Mutating an antibody Fv against ribosomal protein bS20

The target is small ribosomal subunit protein bS20, from the Terrabacteria group.

Target sequence: MANSKSAEKRIRVSERRRQRNRPFRSSARTLVKKAELAITAGDQGAAEEAVLTATRTLDRVASKGIIHRNNAARRKSRLMKKFNALDVSSVSSSAQA

Starting Fv, with its heavy chain (HC) and light chain (LC) each numbered sequentially: VH: EVQLVESGGGLVQPGGSLRLSCAASGFSVSSFAMSWVRQAPGKGLEWVATITYSLDDTYYLDSVKGRFTISRDSSKNTLYLQMNSLRAEDTAVYYCAPHSLGPFSYWGQGTLVTVSS VL: DIQMTQSPSSLSASVGDRVTITCKASQNINGFLAWYQQKPGKAPKTLIYLASKLQTGVPSRFSGSGSGTDFTLTISSLQPEDFATYFCLQYYSYEETFGQGTKVEIK

Co-folded model of the target and the binder:
Amino acid sequence: MANSKSAEKRIRVSERRRQRNRPFRSSARTLVKKAELAITAGDQGAAEEAVLTATRTLDRVASKGIIHRNNAARRKSRLMKKFNALDVSSVSSSAQA
Amino acid sequence: EVQLVESGGGLVQPGGSLRLSCAASGFSVSSFAMSWVRQAPGKGLEWVATITYSLDDTYYLDSVKGRFTISRDSSKNTLYLQMNSLRAEDTAVYYCAPHSLGPFSYWGQGTLVTVSS
Amino acid sequence: DIQMTQSPSSLSASVGDRVTITCKASQNINGFLAWYQQKPGKAPKTLIYLASKLQTGVPSRFSGSGSGTDFTLTISSLQPEDFATYFCLQYYSYEETFGQGTKVEIK
Repeated sequence: MANSKSAEKRIRVSERRRQRNRPFRSSARTLVKKAELAITAGDQGAAEEAVLTATRTLDRVASKGIIHRNNAARRKSRLMKKFNALDVSSVSSSAQA
Repeated sequence: EVQLVESGGGLVQPGGSLRLSCAASGFSVSSFAMSWVRQAPGKGLEWVATITYSLDDTYYLDSVKGRFTISRDSSKNTLYLQMNSLRAEDTAVYYCAPHSLGPFSYWGQGTLVTVSS
Repeated sequence: DIQMTQSPSSLSASVGDRVTITCKASQNINGFLAWYQQKPGKAPKTLIYLASKLQTGVPSRFSGSGSGTDFTLTISSLQPEDFATYFCLQYYSYEETFGQGTKVEIK
């Protein structure tokens, strides 16, 4: 019966796709966490570069269909809120030394 | 105080080479992504090349790929632009600046490159 | 490749006028936009970074706004020293892109 074999095939294809995409998804999550840590540390140069790297990676994985574009947009929005709230005076003092 | 001083410009014939230097003080060129930007006489600003912070990945304007090389020397706190196979359209004032345009985004005074027979 | 379209290309205004210059990006640049001022024969000077943050030493009559693809530089009360050409820059990509520039002439 084609229904049972079709279901098994769809499961195998879905799992193969999930395994292929795991490194990209994990990398995006790791880069977002790294950017959040750099923001918390207050290092303006490191924070800005880390935020750029994370947001570009989220855009890339969304364009490849690895994550939903709404998920990417939500994560970028949360990250940019944290980055924009970074104390400018603290960042200026740290970087002007 | 943050300072950027570009040097190495001059008059050169088409097909020639020059190496531009950007000496930095007040911050480390190895702690930021760094860029070269140029401005032809009477024209707007044009990005030329970027070198990234952590892996020294390089990016180039299409028209200079294969001819220009951006690099840096941490021990001299200096950014470089090696320009080979120069053409008349490369005539411009060349500036260096951090790519990360936070409160340390400063421009030097630039160095003039003239490519002319 | 991210394209930046800046408008107008030139404008004339009187001292005290409110001046507005716009830049439109071909894709979302996530607020990674800067504004520069350049006077004849001088190096550019950074006015605004991250779309809306004022650089140290820049007068408060300058402000930046916008998000996504649409960005605005505003000069609330134009002064004689504001005669210059203004450029926007996206730096979301390591392949940076400048707008074409806006020449502001003081009458």

All structures and binding outcomes described here are predicted by computer, and none has been measured.

Step 1 makes the mutation HC G102E in CDR-H3, and the variant comes out far behind the starting design in the prediction. HC Gly102 grazes Gln44 and Glu48 on a target helix, whereas the glutamate variant cannot be placed reliably on the target. Added bulk, a charge near Glu48 or the loss of glycine's backbone freedom could each be responsible. The starting design remains the parent, the best design so far and the basis for the next mutation.

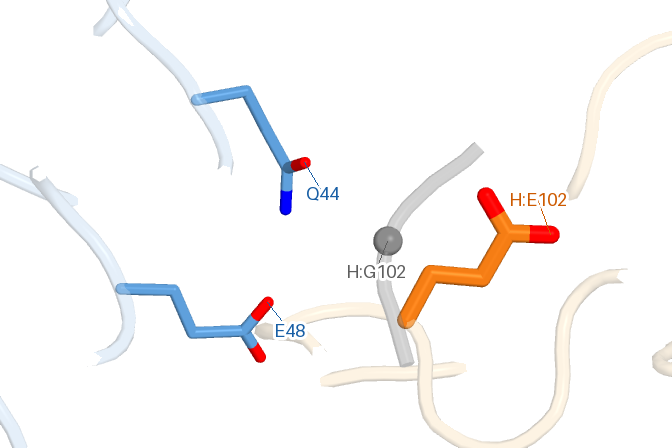
HC G102E is laid onto the parent's pose near Gln44 and Glu48, with the old side chain gray, the new one orange and target residues blue. In every panel, a dashed line is a polar contact in that particular model; the text counts only contacts that most of the models share.

Step 2, HC S100N in the same loop, leaves predicted binding about unchanged. The serine makes only glancing contact with target Glu48. Asparagine rests against that residue and hydrogen bonds to the backbone of target Gly45. Its longer amide reaches further, but a polar group must shed water to form such a bond, which may cancel the gain. Serine is kept.

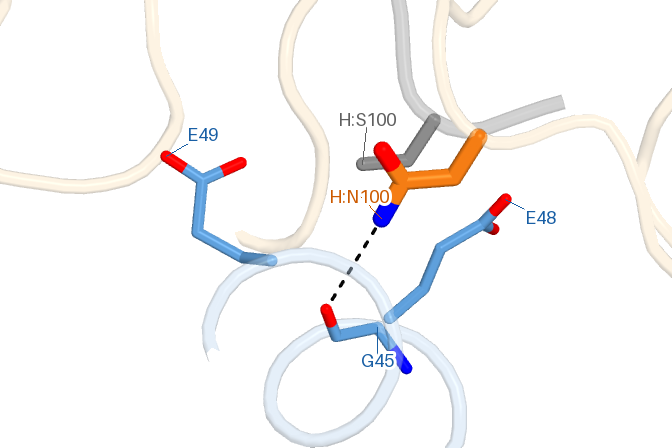
HC S100N is shown with target Gly45, Glu48 and Glu49.

In step 3, HC F32R in CDR-H1 comes out level with the parent in the prediction. The phenylalanine ring lies over target Gly45, where the lack of a side chain exposes the helix surface. Arginine only skims Gly45 and Glu49. A positive charge might seem suited to this acidic stretch, but no salt bridge appears, and the mutation is dropped.

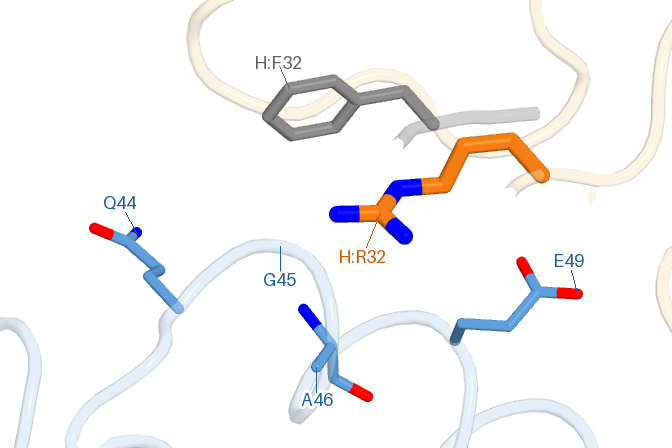
HC F32R is shown with target Gln44, Gly45, Ala46 and Glu49.

Step 4 introduces LC Y92E in CDR-L3 and gives a far poorer predicted binder. The tyrosine sits against target Thr55 and Arg56 and hydrogen bonds to Asp59. With glutamate, no dependable arrangement of the complex emerges. Although it could in principle pair with Arg56, glutamate removes the ring and puts a like charge near Asp59, which plausibly explains the loss.

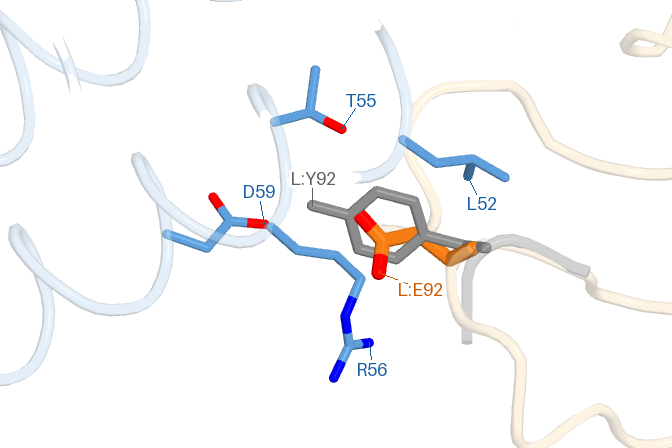
LC Y92E is laid onto the parent's pose beside target Leu52, Thr55, Arg56 and Asp59.

With HC Y53D in CDR-H2, step 5 falls far behind in the prediction. HC Tyr53 engages target Glu49 through both packing and a backbone hydrogen bond, while the aspartate variant has no trustworthy docking position. A short acid offers little packing surface and would probably repel Glu49, so the tyrosine stays.

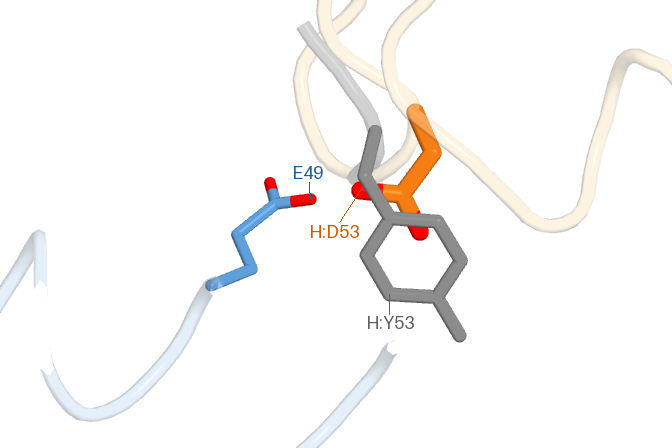
HC Y53D is overlaid on the parent's pose next to target Glu49.

Step 6 tries the neighboring HC T52S, which is neither a better nor a poorer predicted binder. Threonine brushes target Glu49, and serine, smaller by a methyl group, makes no lasting contact. Elsewhere HC Leu101 gains a backbone hydrogen bond to target Glu48, without net benefit. The methyl seems to matter little, and the parent is retained.

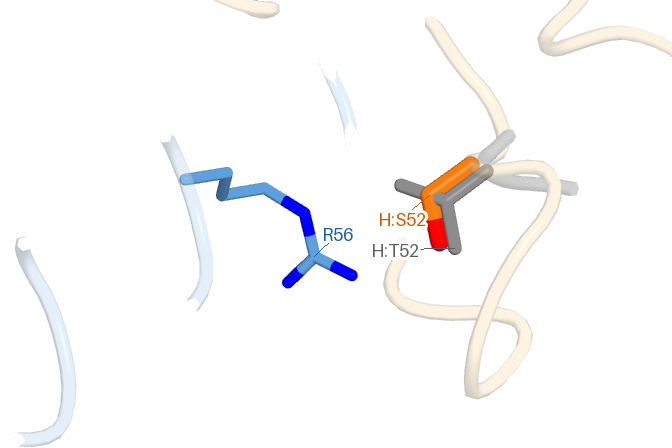
HC T52S is shown near target Arg56, with the parent laid onto the new pose.

Step 7, HC H99V in CDR-H3, comes out behind in the prediction. The histidine has only marginal contact with target Leu52, yet the valine variant's placement is uncertain. So light a contact does not readily explain the loss. Histidine may help shape the loop in a way that a branched aliphatic side chain cannot.

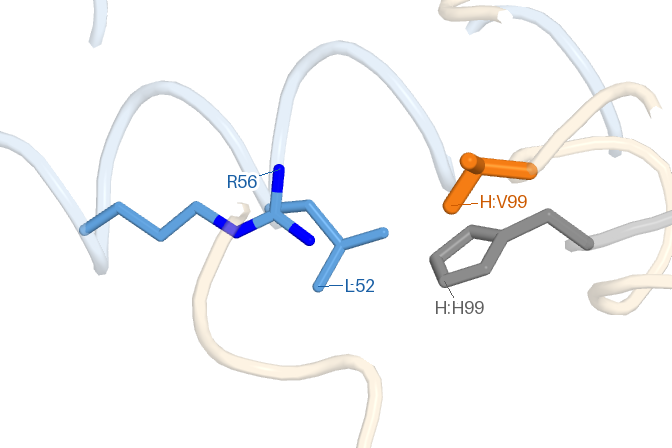
HC H99V is shown with target Leu52 and Arg56.

In step 8, HC A33Y in CDR-H1 makes a much poorer predicted binder. Alanine just reaches target Glu49, and with tyrosine the model settles on no convincing complex. The likely inference is that a large ring does not fit here. A small residue with little contact does not necessarily have free space around it.

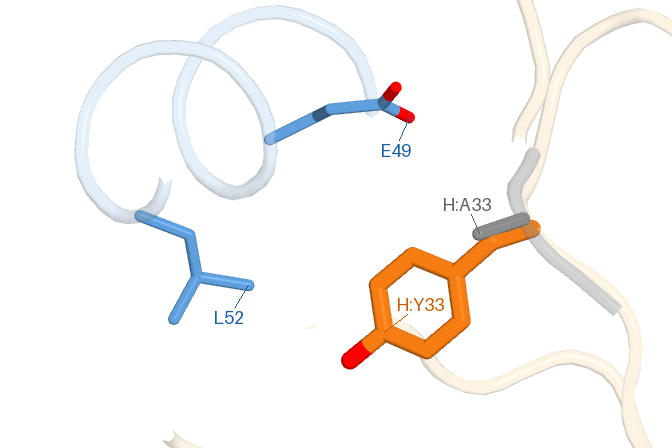
HC A33Y is laid onto the parent's pose with target Glu49 and Leu52.

Step 9 makes LC Y91W in CDR-L3, and the prediction is about even with the parent. Tyrosine hydrogen bonds to target Glu48, whereas tryptophan presses against Glu48 and Leu52. In addition, HC Ser100 now bonds to and lies against Glu48, and LC Tyr94 meets Leu52. The new contacts appear only to compensate for losing the tyrosine's bond or accommodating a larger ring, and the mutation is not carried forward.

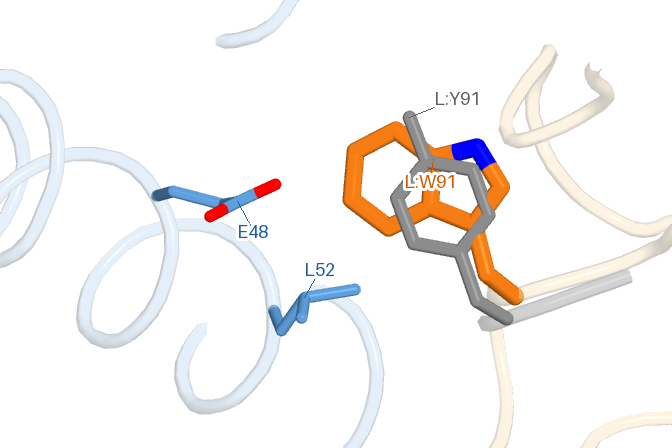
LC Y91W is shown with target Glu48 and Leu52.

Step 10 brings HC G102A, which lands far behind the parent in the prediction. Glycine's faint contacts with target Gln44 and Glu48 give way to a complex that cannot be modelled with confidence. Alanine adds just an uncharged methyl group, so repulsion cannot be the common cause of this result and that of step 1. Tight space, or a backbone conformation that favors glycine, fits both.

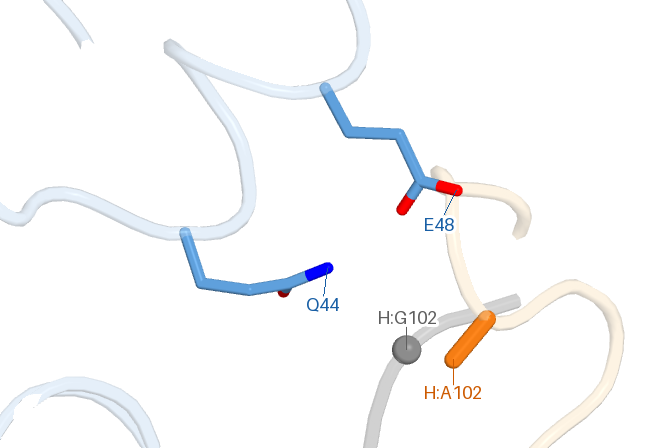
HC G102A is overlaid on the parent's pose near target Gln44 and Glu48.

Step 11 brings LC T56V in CDR-L2, which comes out ahead in the prediction. Neither threonine nor the similarly shaped but nonpolar valine holds a contact with the target. The Fv nevertheless shifts its position: HC Tyr53 gains a hydrogen bond to target Asp43, while HC Leu101 bonds through its backbone to Glu48 and settles against Phe83. The benefit seems indirect, and the contacts do not reveal how exchanging a hydroxyl for a methyl causes the shift. This variant becomes the parent.

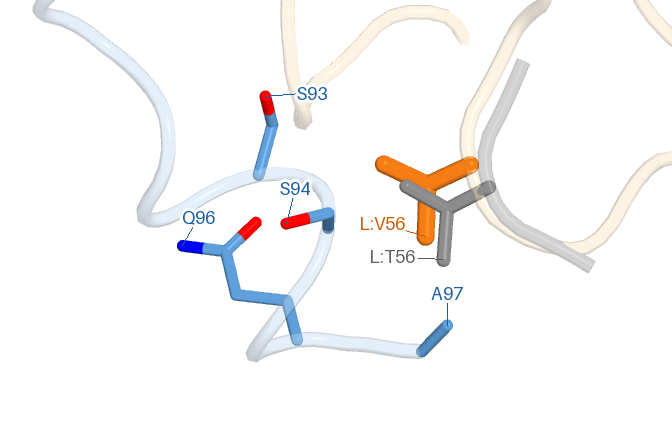
LC T56V is shown with target Ser93, Ser94, Gln96 and Ala97, with the earlier parent laid onto the new pose.

On that parent, step 12 tests HC G102S and yields a far poorer predicted binder. HC Gly102 now has no persistent target contact, but serine still leaves the Fv without a reliable placement. This suggests that glycine matters for the shape or close approach of CDR-H3 even when it touches nothing on the target.

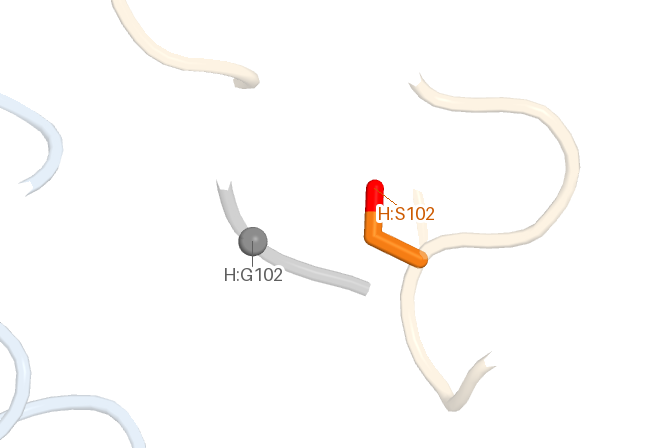
HC G102S is laid onto the parent's pose, with no target residue near enough to draw.

Step 13, LC Y91L, gives a better predicted binder. In the current parent, LC Tyr91 no longer has its hydrogen bond and merely skirts target Glu48, Leu52 and Arg56. Leucine retains only a light touch on Leu52, and the Fv moves again. HC Phe32 now lies against target Gln44, HC Leu101 against Glu48, and the backbone of HC Gly102 hydrogen bonds to Glu48. In exchange, LC Tyr92 loses its packing with target Thr55 and its bonds to the backbones of Thr55 and Arg56.

The smaller side chain may let CDR-H3 close around Glu48. That would fit the lack of gain from bulky tryptophan, although that was tested on a different parent. The parent is now LC T56V/Y91L.

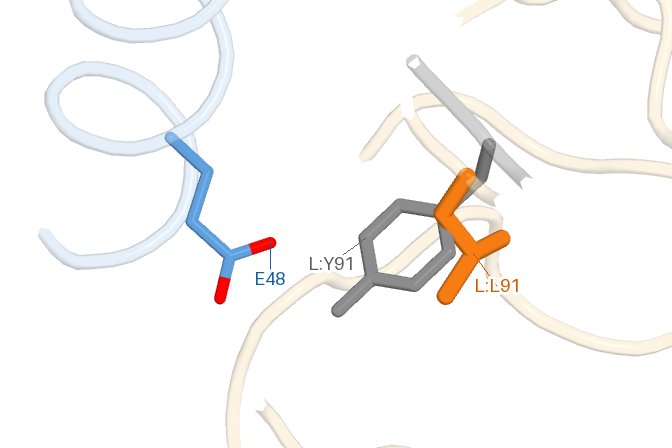
LC Y91L is shown with target Glu48.

Step 14 repeats HC G102S on this parent, and it comes out behind in the prediction. Serine forms a hydrogen bond to target Glu48 in place of the one from glycine's backbone. The penalty is smaller than in step 12, showing that a mutation's cost depends on its background. Even with a partner to bond to, serine presumably crowds or strains the loop, and glycine stays.

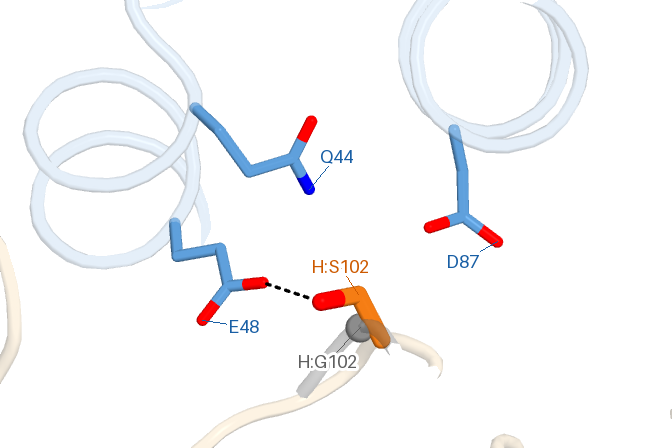
HC G102S is shown with target Gln44, Glu48 and Asp87.

In step 15, LC G31V in CDR-L1 comes out ahead in the prediction. Glycine has no stable contact, while valine just reaches target Met80. A nonpolar side chain suits methionine, and valine may also stiffen the loop, though the contact is too slight to establish the reason. The mutation joins the parent, giving LC G31V/T56V/Y91L.

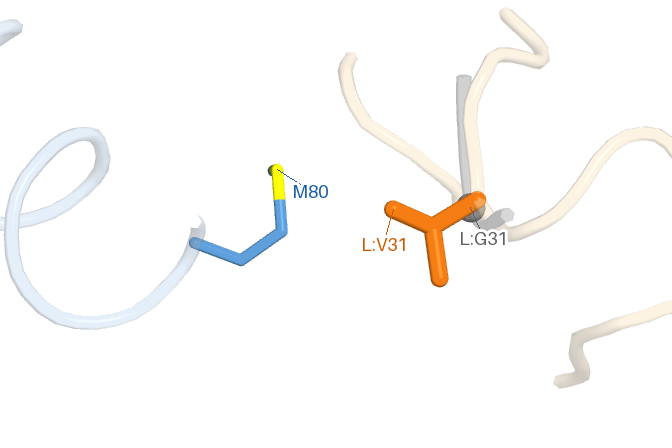
LC G31V is shown with target Met80.

Step 16 places HC G26L in CDR-H1, and the variant ties with the parent in the prediction. Neither residue engages the target consistently. Elsewhere, target Asp87 loses its packing with HC Pro103 and its hydrogen bond to LC Tyr49, which suggests that these contacts are not decisive. The mutation is left out.

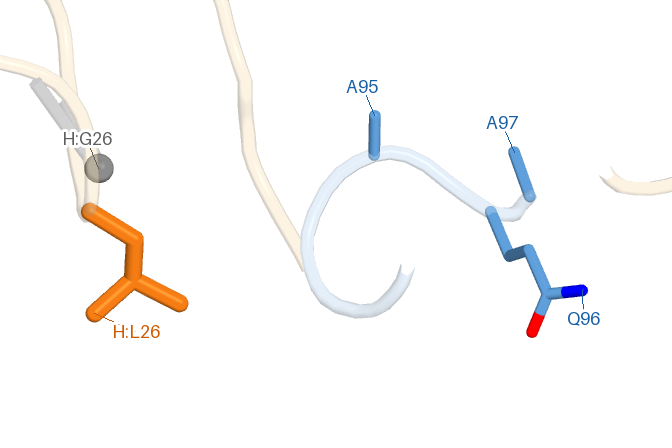
HC G26L is shown with target Ala95, Gln96 and Ala97.

Step 17, HC G26A, is about as good a predicted binder as the parent. Alanine, like glycine, forms no sustained target contact. The position seems to tolerate both a small and a larger nonpolar side chain without profiting from either, and glycine is retained.

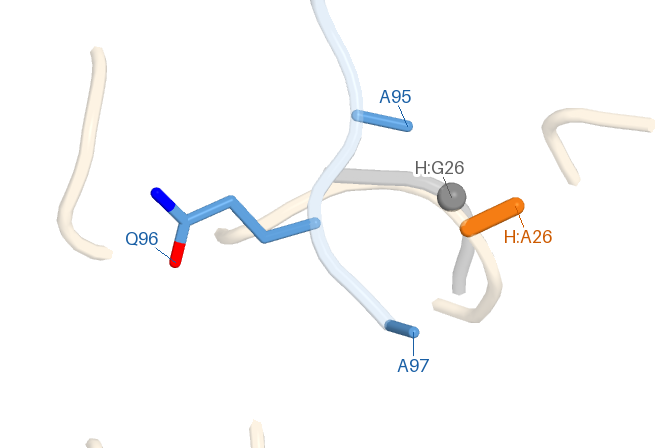
HC G26A is shown with target Ala95, Gln96 and Ala97.

The best design overall is LC G31V/T56V/Y91L, with the heavy chain unchanged. It is a far better predicted binder than the starting Fv, and its interface is modelled with confidence.

Final sequence: VH: EVQLVESGGGLVQPGGSLRLSCAASGFSVSSFAMSWVRQAPGKGLEWVATITYSLDDTYYLDSVKGRFTISRDSSKNTLYLQMNSLRAEDTAVYYCAPHSLGPFSYWGQGTLVTVSS VL: DIQMTQSPSSLSASVGDRVTITCKASQNINVFLAWYQQKPGKAPKTLIYLASKLQVGVPSRFSGSGSGTDFTLTISSLQPEDFATYFCLQLYSYEETFGQGTKVEIK

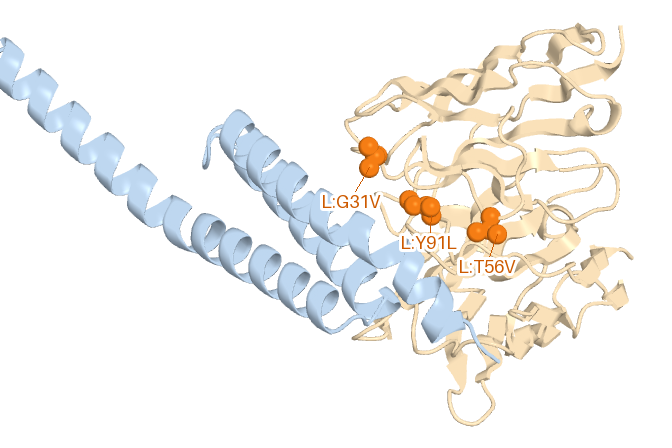
The whole final complex is shown with the target pale blue, the Fv pale orange and the side chains that differ from the start as orange spheres.

Against this target, the predictions favor a binder that meets the acidic stretch from Asp43 to Glu49 with neutral hydrogen bond donors and aromatic rings. Target Glu48 is held by HC Ser100 and the backbones of HC Leu101 and Gly102. HC Tyr53 and Ser54 bond to Glu49, with the tyrosine also reaching Asp43. HC Phe32 covers Gln44 and Gly45, although arginine is tolerated there in the starting design.

The light chain supplies rings for the adjoining surface: LC Phe32 against target Leu52, Thr55 and Met80, LC Tyr94 against Leu52, and LC Tyr92 against Arg56 with a bond to Asp59. The amide of LC Asn30 bonds to Asp59 and Lys76. From the heavy chain, the nonpolar HC Leu101 and Pro103 cover target Phe83 and Val91, respectively.

The predictions also favor leucine at LC 91 and valine at LC 31 and 56, modest aliphatic side chains that make little or no target contact and may act through loop shape or the seating of the Fv. They disfavor acids in place of HC Tyr53 or LC Tyr92, a large ring at HC Ala33, and valine at HC His99. Most consistently, they favor keeping HC Gly102, where every replacement tried gives a poorer predicted binder.